# Exercises in minibinder design against a 7-cyano-7-deazaguanine reductase

The target is an NADPH-dependent 7-cyano-7-deazaguanine reductase from Actinomycetota.

Target sequence: MSESTPGTITALGREVRGPMDHLEWFPAPEHCTRVRFSSDELSSVCPITGQPDHSSVVIEYEPGQRCIESKSLKLYLWSFRDRPVFAEALAAEIAAEVNRTVEPRGVKVVVTQHVRGGIVTEATAEL

Starting minibinder: GRRYSYRERYLAFAEAFLYFARIAARYAREFKENGLDYGRLARYARYYRRKYREYRRLYLENQ

Folding the sequences together gives this model.
Amino acid sequence: MSESTPGTITALGREVRGPMDHLEWFPAPEHCTRVRFSSDELSSVCPITGQPDHSSVVIEYEPGQRCIESKSLKLYLWSFRDRPVFAEALAAEIAAEVNRTVEPRGVKVVVTQHVRGGIVTEATAEL
Amino acid sequence: GRRYSYRERYLAFAEAFLYFARIAARYAREFKENGLDYGRLARYARYYRRKYREYRRLYLENQ
């Protein structure tokens, strides 16, 4: 029969799970020294043309006291789907949010924006 | 060194966001002058100007 569907709950439901504009965290285990996420499902909008941009992203960081909560990451990446943004700014913004949220020893974000006009853009933000 | 301090990182991000806001504003102006819809670019500029202010505040709070 029916199952609750996060982020798609009807207007009558009280829990609305949609995109998030921030990341959440949990305390880092002491043995966790490096975390790498990858996703092929990063969508946004070209600021120039208004067309969809389809990208992949790799996020790698060295935890300090906090690790990224992975459900929040999914919802955070989803929040870009209607956002006009260049790949370079997207990489920088994601790196900034990781840095703010979990205060890592280091962070590297690589956004690879799929072919546009014969060009693949790969933008890296690293701190 | 290889890594910035957290204070340095907030400033670096703030400067990056201001740079992106200025680029978007230039494009928006060019679109407007040519009678094109500049709303997307204007939203992008405003968003990154807000991000700039947020990260500049973080920089100042971490002194």

Every structure and change in binding described here is computed, and none is measured.

## 1. Phe20Leu

Problem: How does Phe20Leu, in the binder's first helix, compare with the starting design?

Solution: It ranks worse. Phenylalanine lies against target Glu88 and Ala89, whereas leucine reaches only Ala89. The smaller side chain probably covers this helical surface less well. The starting design remains the incumbent, the best so far.

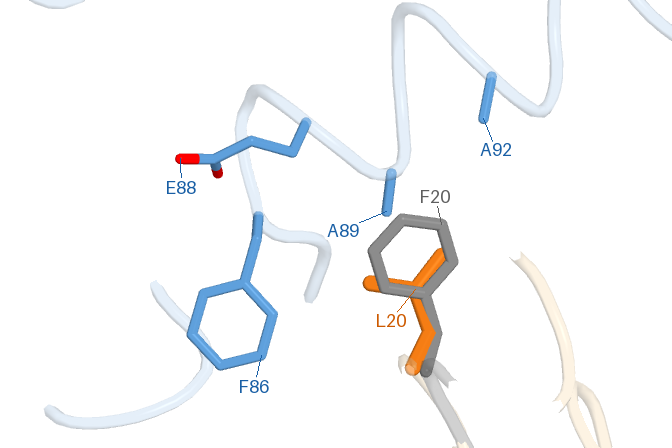
Phe20Leu near target Glu88 and Ala89, with the old side chain gray, the new one orange and target residues blue. Only one of the repeated predictions is pictured each time, with dashes for its possible hydrogen bonds; some don't hold up in repeat predictions, and the text doesn't count them.

## 2. Arg3Ser/Phe20Met/Arg40Ile

Problem: What does Arg3Ser/Phe20Met/Arg40Ile do to the binder's N-terminal loop and two helices?

Solution: It brings a large predicted loss. Ser3 gives up the salt bridge to target Glu62 and the backbone hydrogen bond to Arg105. Met20 loses target Glu88, and Ile40 keeps Pro84 but forfeits hydrogen bonds to the Pro47 and Ile48 backbone. Any of these could contribute.

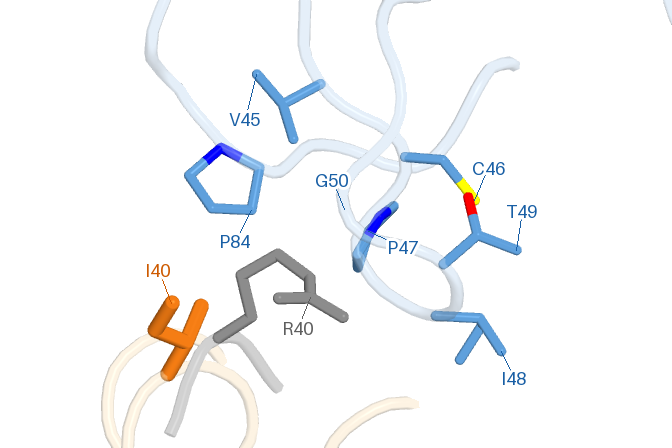
Arg40Ile near target Pro47, Ile48 and Pro84.

## 3. Arg3Gln/Leu41Tyr/Tyr47Asn

Problem: How does Arg3Gln/Leu41Tyr/Tyr47Asn fare, with two mutations in the second helix?

Solution: Predicted affinity is far lower. Gln3 reduces the salt bridge with target Glu62 to a neutral hydrogen bond, and Asn47 seems too short to bridge target Arg83 and Glu93 as tyrosine does. Tyr41 gains a hydrogen bond to the target's Pro47 backbone, but binder Arg40 loses its own.

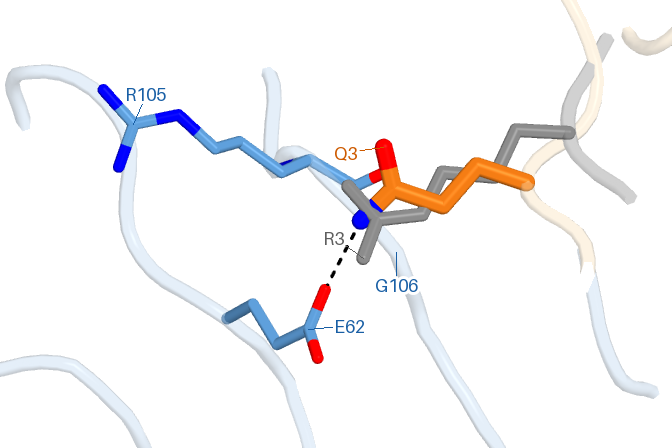
Arg3Gln near target Glu62 and Arg105.

## 4. Arg3Leu/Phe20Asp/Arg40Asp

Problem: What follows from Arg3Leu/Phe20Asp/Arg40Asp, which makes the binder more acidic?

Solution: The mutant ranks far worse, and no reliable complex emerges from which to read contacts. Leucine cannot pair with target Glu62, and Asp20 would put negative charge near target Glu88. Both are plausible costs, though neither is isolated.

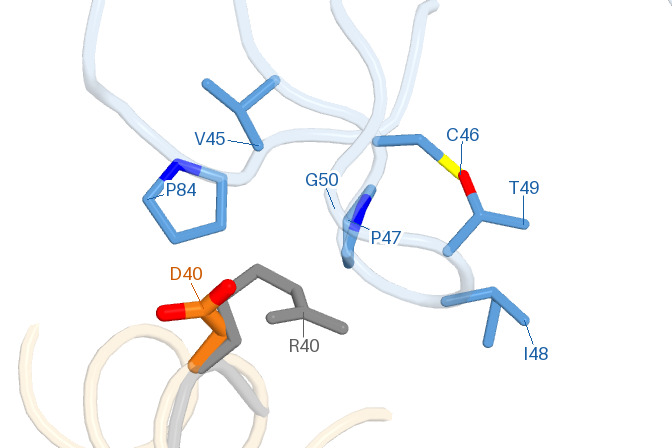
Arg40Asp near target Pro47 and Pro84, with the mutant laid onto the earlier design's pose.

## 5. Phe17Arg

Problem: What happens with Phe17Arg, midway along the first helix?

Solution: The calculation strongly disfavors it, and the binder's placement becomes uncertain. Phenylalanine rests on target Glu93 and Ala96. Arginine might in principle pair with the glutamate, but the result suggests that this site needs a broad nonpolar face.

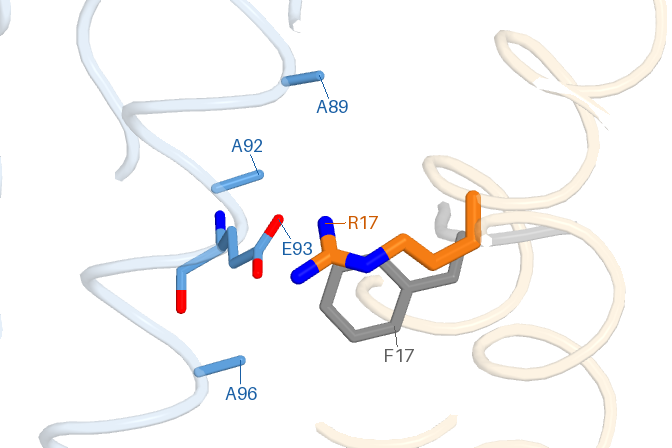
Phe17Arg near target Glu93 and Ala96.

## 6. Tyr6Gln

Problem: How does Tyr6Gln, at the start of the first helix, affect the ranking?

Solution: It yields a predicted gain. Tyrosine hydrogen-bonds to the backbone of target Glu103 and Pro104; glutamine bonds to Asn99 instead, while still touching Glu103. Binder Arg9 also settles against Asn99, so the slimmer amide may fit this polar corner better. This mutant becomes the incumbent.

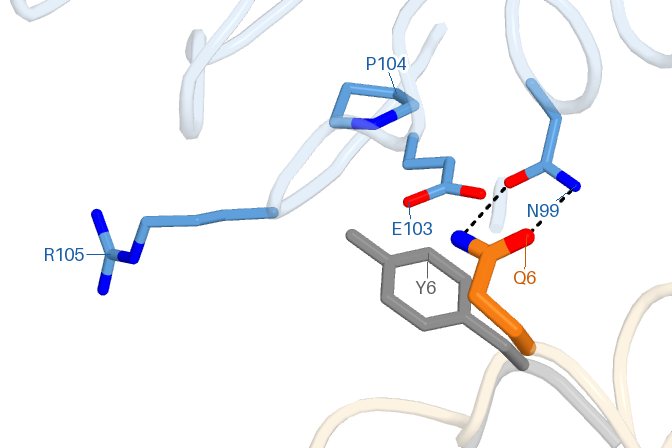
Tyr6Gln near target Asn99, Glu103 and Pro104.

## 7. Leu36Arg/Asp37Lys/Arg40Leu

Problem: What comes of Leu36Arg/Asp37Lys/Arg40Leu, in and just after the loop joining the helices?

Solution: Predicted affinity is lower. Both loop positions previously lack steady contacts; now Arg36 grazes target Thr49 and Gly50, and Lys37 meets Ile48. Leu40 retains target Pro84 but loses Pro47 and arginine's backbone hydrogen bonds. The new loop contacts apparently do not compensate.

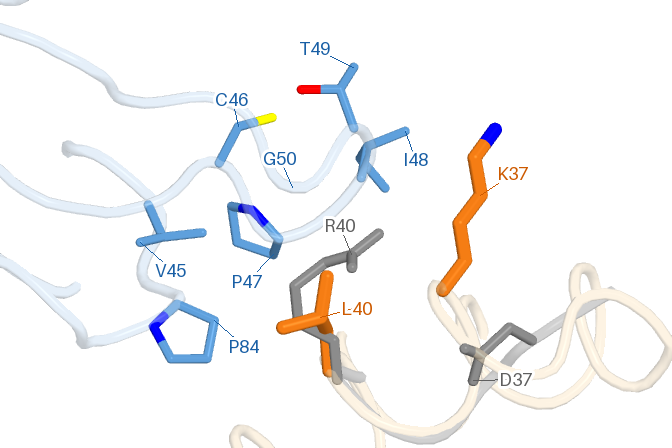
Arg40Leu and Asp37Lys near target Pro47, Ile48 and Pro84.

## 8. Glu33Asn

Problem: What is the effect of Glu33Asn, at the end of the first helix?

Solution: The ranking is essentially unchanged. Neither side chain makes lasting contact with the target, so removing this charge presumably matters little. The incumbent keeps Glu33.

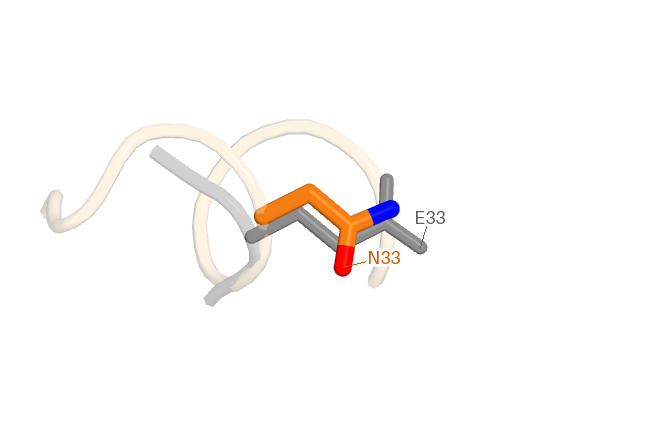
Glu33Asn, with no target residue close enough to draw.

## 9. Leu36Arg/Arg40Leu/Tyr47His

Problem: Where does Leu36Arg/Arg40Leu/Tyr47His place the binder?

Solution: The calculation favors it, and all three mutations enter the incumbent. Leu40 now lies against both target Pro47 and Pro84, nonpolar partners suited to it, while His47 preserves tyrosine's hydrogen bonds to target Arg83 and Glu93. Arg36 makes no steady contact. Elsewhere, binder Phe31 reaches target Ile48, and binder Arg43 bonds to the target's Asp82 backbone.

Arg40's hydrogen bonds are thus dispensable here. Mutant 7 differs at both positions 37 and 47, so the reversal cannot be credited to either alone.

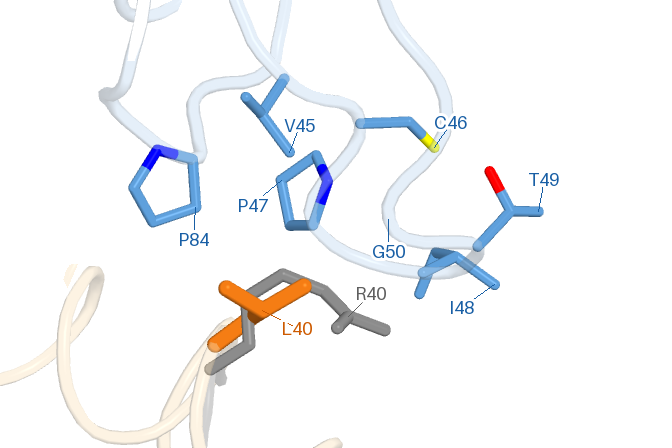
Arg40Leu near target Pro47 and Pro84.

## 10. Phe20Leu/Leu40Phe/Arg43His

Problem: How does Phe20Leu/Leu40Phe/Arg43His compare with the new incumbent?

Solution: The predicted loss is large. Leu20 keeps target Ala89 but drops Glu88 and Ala92, and Phe40 keeps Pro47 but drops Pro84. His43 loses arginine's hold on target Asp82 and Pro84. Phe20Leu is unfavorable alone in mutant 1, so it probably bears part of the cost.

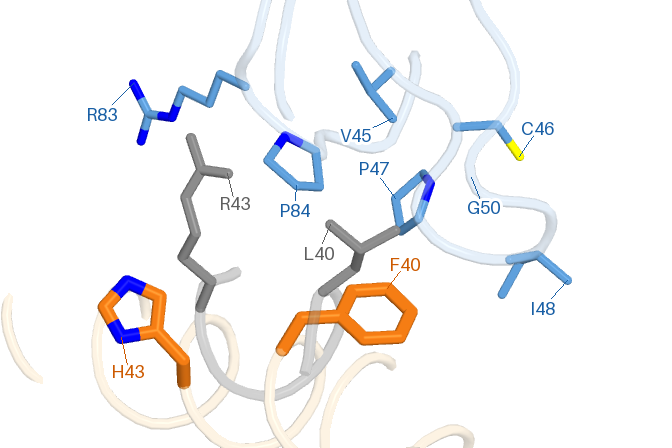
Leu40Phe and Arg43His near target Pro47, Arg83 and Pro84.

## 11. Phe13Glu/Phe20Tyr/Lys51Arg

Problem: What results from Phe13Glu/Phe20Tyr/Lys51Arg, spread across both helices?

Solution: This mutant ranks far worse. Phe13 covers target Ala95, Ala96, Asn99 and Leu127. Glutamate hydrogen-bonds to Asn99, but loses Ala95 and brings charge onto a largely nonpolar patch. Tyr20 loses target Glu88. Arg51, unlike the lysine that only brushes target Glu93, forms a salt bridge there, yet also approaches the positive Arg83.

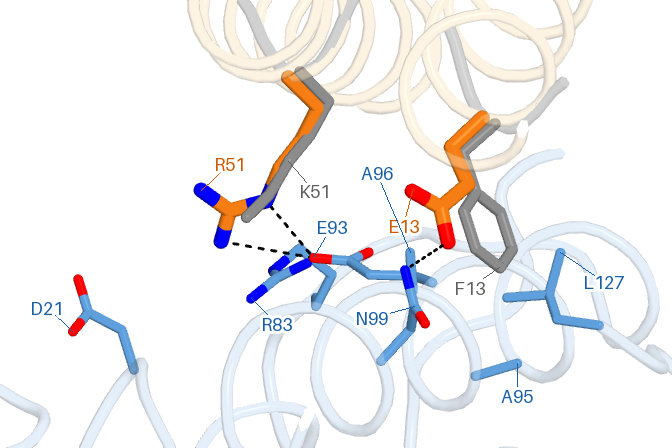
Phe13Glu and Lys51Arg near target Ala96, Asn99, Arg83 and Glu93.

## 12. Arg9Gln

Problem: What does Arg9Gln, early in the first helix, do to predicted binding?

Solution: Predicted affinity falls sharply. Arginine hydrogen-bonds to target Asn99 and the backbone of Pro104 and Arg105; glutamine retains only the contact with Leu127. Binder Arg3 also loses its salt bridge to target Glu62. Arginine's reach and multiple donors appear to organize this whole end of the interface.

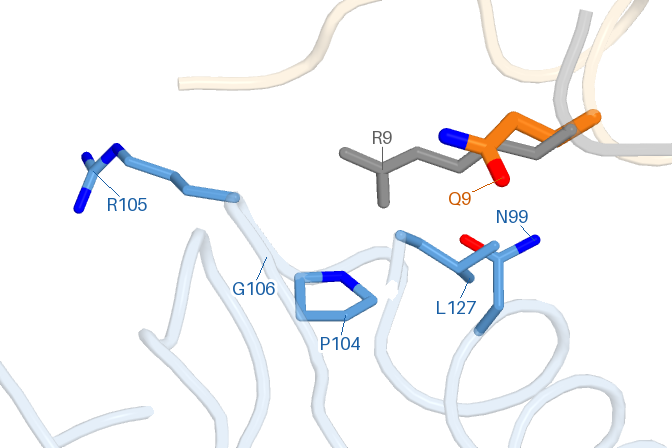
Arg9Gln near target Asn99, Pro104, Arg105 and Leu127.

## 13. Phe13Val/Leu40Val/Arg43Phe

Problem: How is Phe13Val/Leu40Val/Arg43Phe judged, with a valine in each helix?

Solution: It is disfavored by the calculation. Val13 keeps target Ala96 and Leu127 but misses Ala95 and Asn99, while Val40 loses target Pro47. Phe43 cannot replace arginine's hydrogen bond and finds no steady partner. The valines are nonpolar but probably too short.

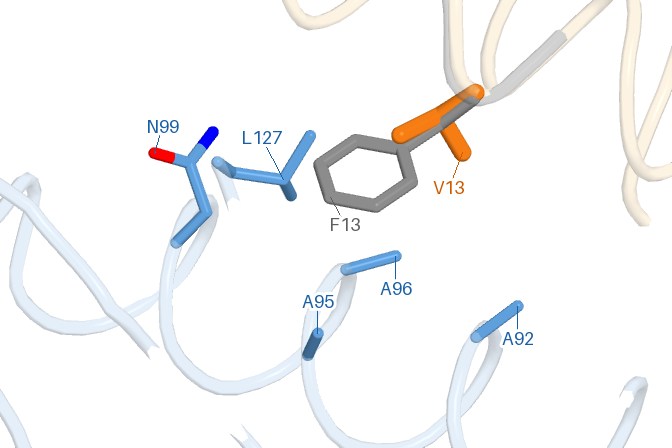
Phe13Val near target Ala95, Ala96, Asn99 and Leu127.

## 14. Arg3Asn/Leu40His/Tyr44Leu

Problem: What does the calculation make of Arg3Asn/Leu40His/Tyr44Leu?

Solution: The result is a predicted loss. Asn3 lets go of target Glu62 and Arg105. Leu44 keeps target Pro47, Pro84 and Phe86 but loses tyrosine's contacts with Val85 and Ala89. His40 touches both prolines and adds a hydrogen bond to the Pro47 backbone, which does not rescue the combination.

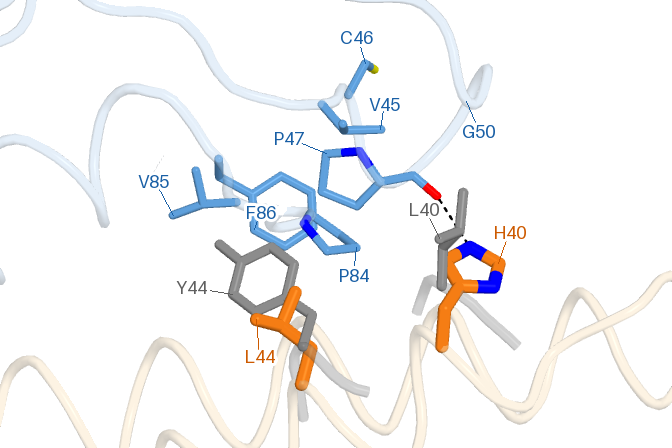
Tyr44Leu and Leu40His near target Pro47, Pro84, Val85 and Phe86.

## 15. Tyr48Arg

Problem: How does Tyr48Arg, midway along the second helix, perform?

Solution: It ranks worse. Tyrosine covers target Val85 and Ala89 while hydrogen-bonding to Glu93. Arginine forms a salt bridge with Glu93, but abandons the nonpolar contacts and comes close to target Arg83. Lost packing and charge repulsion probably outweigh the ion pair.

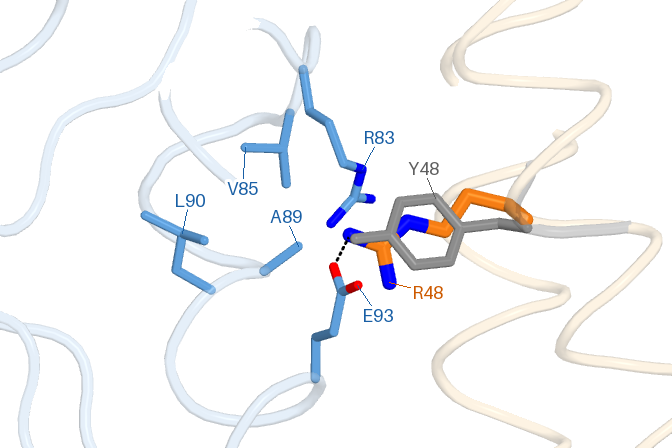
Tyr48Arg near target Arg83, Val85, Ala89 and Glu93.

## 16. Arg9Leu/Leu40Ile/Tyr44Phe

Problem: What happens when Arg9Leu/Leu40Ile/Tyr44Phe makes the binder less polar?

Solution: Predicted affinity is much lower. Ile40 and Phe44 preserve their predecessors' contacts. Leu9 still touches target Asn99 and Leu127 but cannot make arginine's hydrogen bonds, and binder Arg3 again loses target Glu62. The resemblance to mutant 12 makes position 9 the likeliest cause.

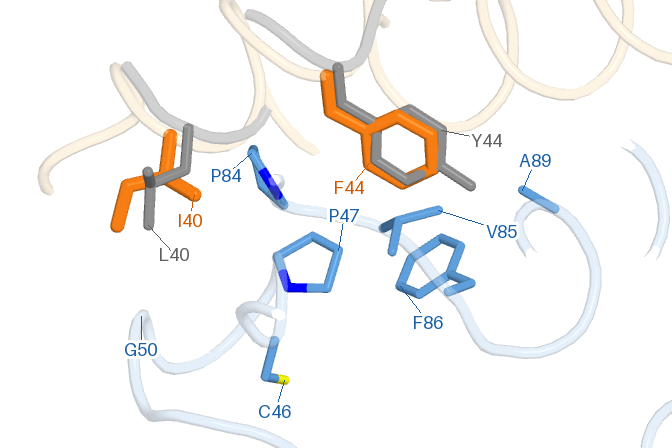
Tyr44Phe and Leu40Ile near target Pro47, Pro84 and Phe86.

## 17. Ala12Ile/Ile23Glu/Lys32Arg

Problem: How does Ala12Ile/Ile23Glu/Lys32Arg, all within the first helix, fare?

Solution: It ranks better, and all three mutations join the incumbent. Ile12 reaches the target's C-terminal Leu127, where alanine makes no steady contact. Positions 23 and 32 have no lasting target partner before or after. The added nonpolar contact is a plausible explanation, although no mutant tests it alone.

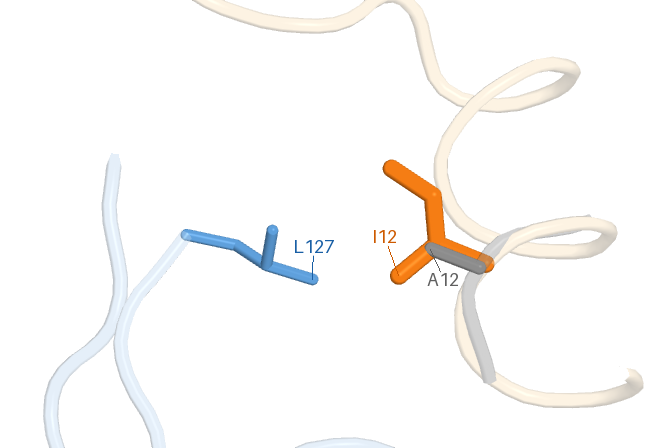
Ala12Ile beside target Leu127.

## 18. Tyr10Phe/Phe20Tyr/Arg43Tyr

Problem: What comes of the aromatic substitutions Tyr10Phe/Phe20Tyr/Arg43Tyr?

Solution: They produce a predicted loss. Tyr10 skims target Asn99, Arg100 and Glu103, whereas Phe10 skims only Asn99. Tyr20 loses target Ala92. Tyr43 lies against target Arg83 and Pro84 but lacks arginine's hydrogen bond to the Asp82 backbone. These modest changes cannot be weighed separately.

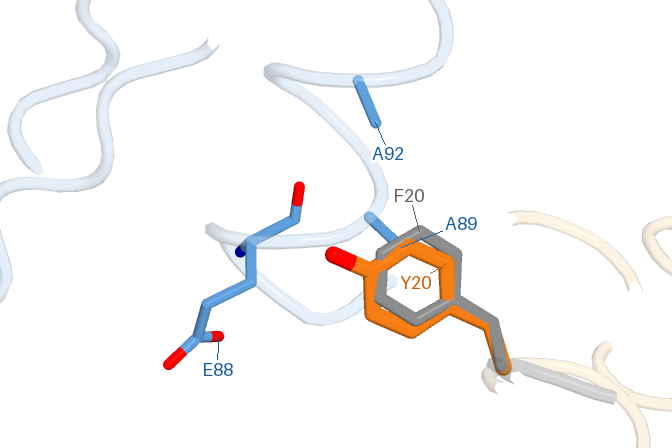
Phe20Tyr near target Glu88, Ala89 and Ala92.

## 19. Phe17His

Problem: What is the effect of Phe17His, which exchanges one ring for another?

Solution: The calculation strongly disfavors it. Phenylalanine sits firmly on target Ala92, Glu93 and Ala96, which the smaller, more polar histidine only grazes. Together with Phe17Arg, this suggests that the site needs both bulk and hydrophobicity.

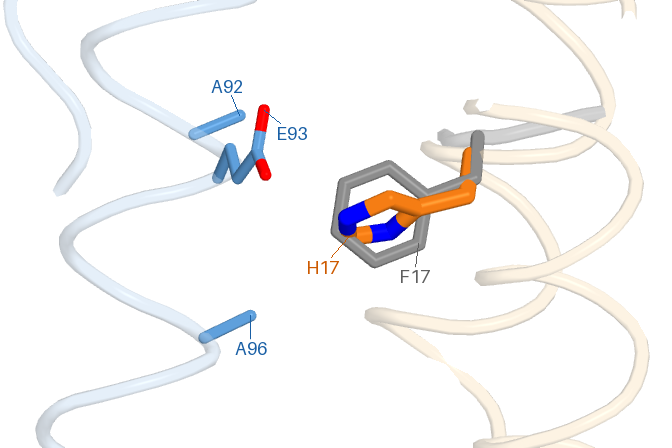
Phe17His near target Ala92, Glu93 and Ala96.

## The final design

Mutant 17 is the best overall, ranking far better than the start with a confidently predicted interface. It carries Tyr6Gln/Ala12Ile/Ile23Glu/Lys32Arg/Leu36Arg/Arg40Leu/Tyr47His.

Final sequence: GRRYSQRERYLIFAEAFLYFAREAARYAREFRENGRDYGLLARYARHYRRKYREYRRLYLENQ

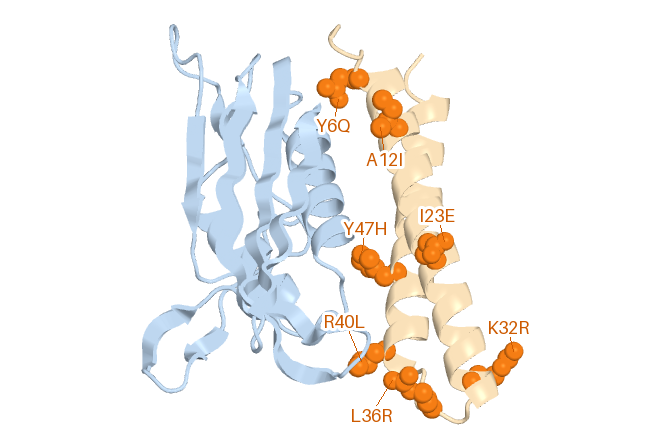
The final complex, with the target pale blue, the binder pale orange and side chains that differ from the start as orange spheres.

## What this target wants from a binder

The predictions favor phenylalanines at binder positions 13, 17 and 20, covering the alanine-rich target helix from Glu88 to Asn99. Single mutations support this at 17 and 20; the evidence at 13 comes from combinations. Ile12 extends the nonpolar surface to target Leu127.

At the binder's N-terminal end, they favor hydrogen bonding: Arg9 to target Asn99 and the Pro104 and Arg105 backbone, and Gln6 to Asn99. Arg3, paired with target Glu62, also looks worth keeping, although it is never changed alone.

On the second helix, the favored design sets Leu40 and Tyr44 against target Pro47 and Pro84, with Arg43 reaching the Asp82 backbone. Rings that can hydrogen-bond suit the region around target Glu93: His47 bridges it to Arg83, and Tyr48 bonds to it while covering Val85 and Ala89.

The predictions argue against shrinking the phenylalanines or making them polar, against replacing Arg9, and against trading packing for a salt bridge to target Glu93 that brings positive charge close to Arg83.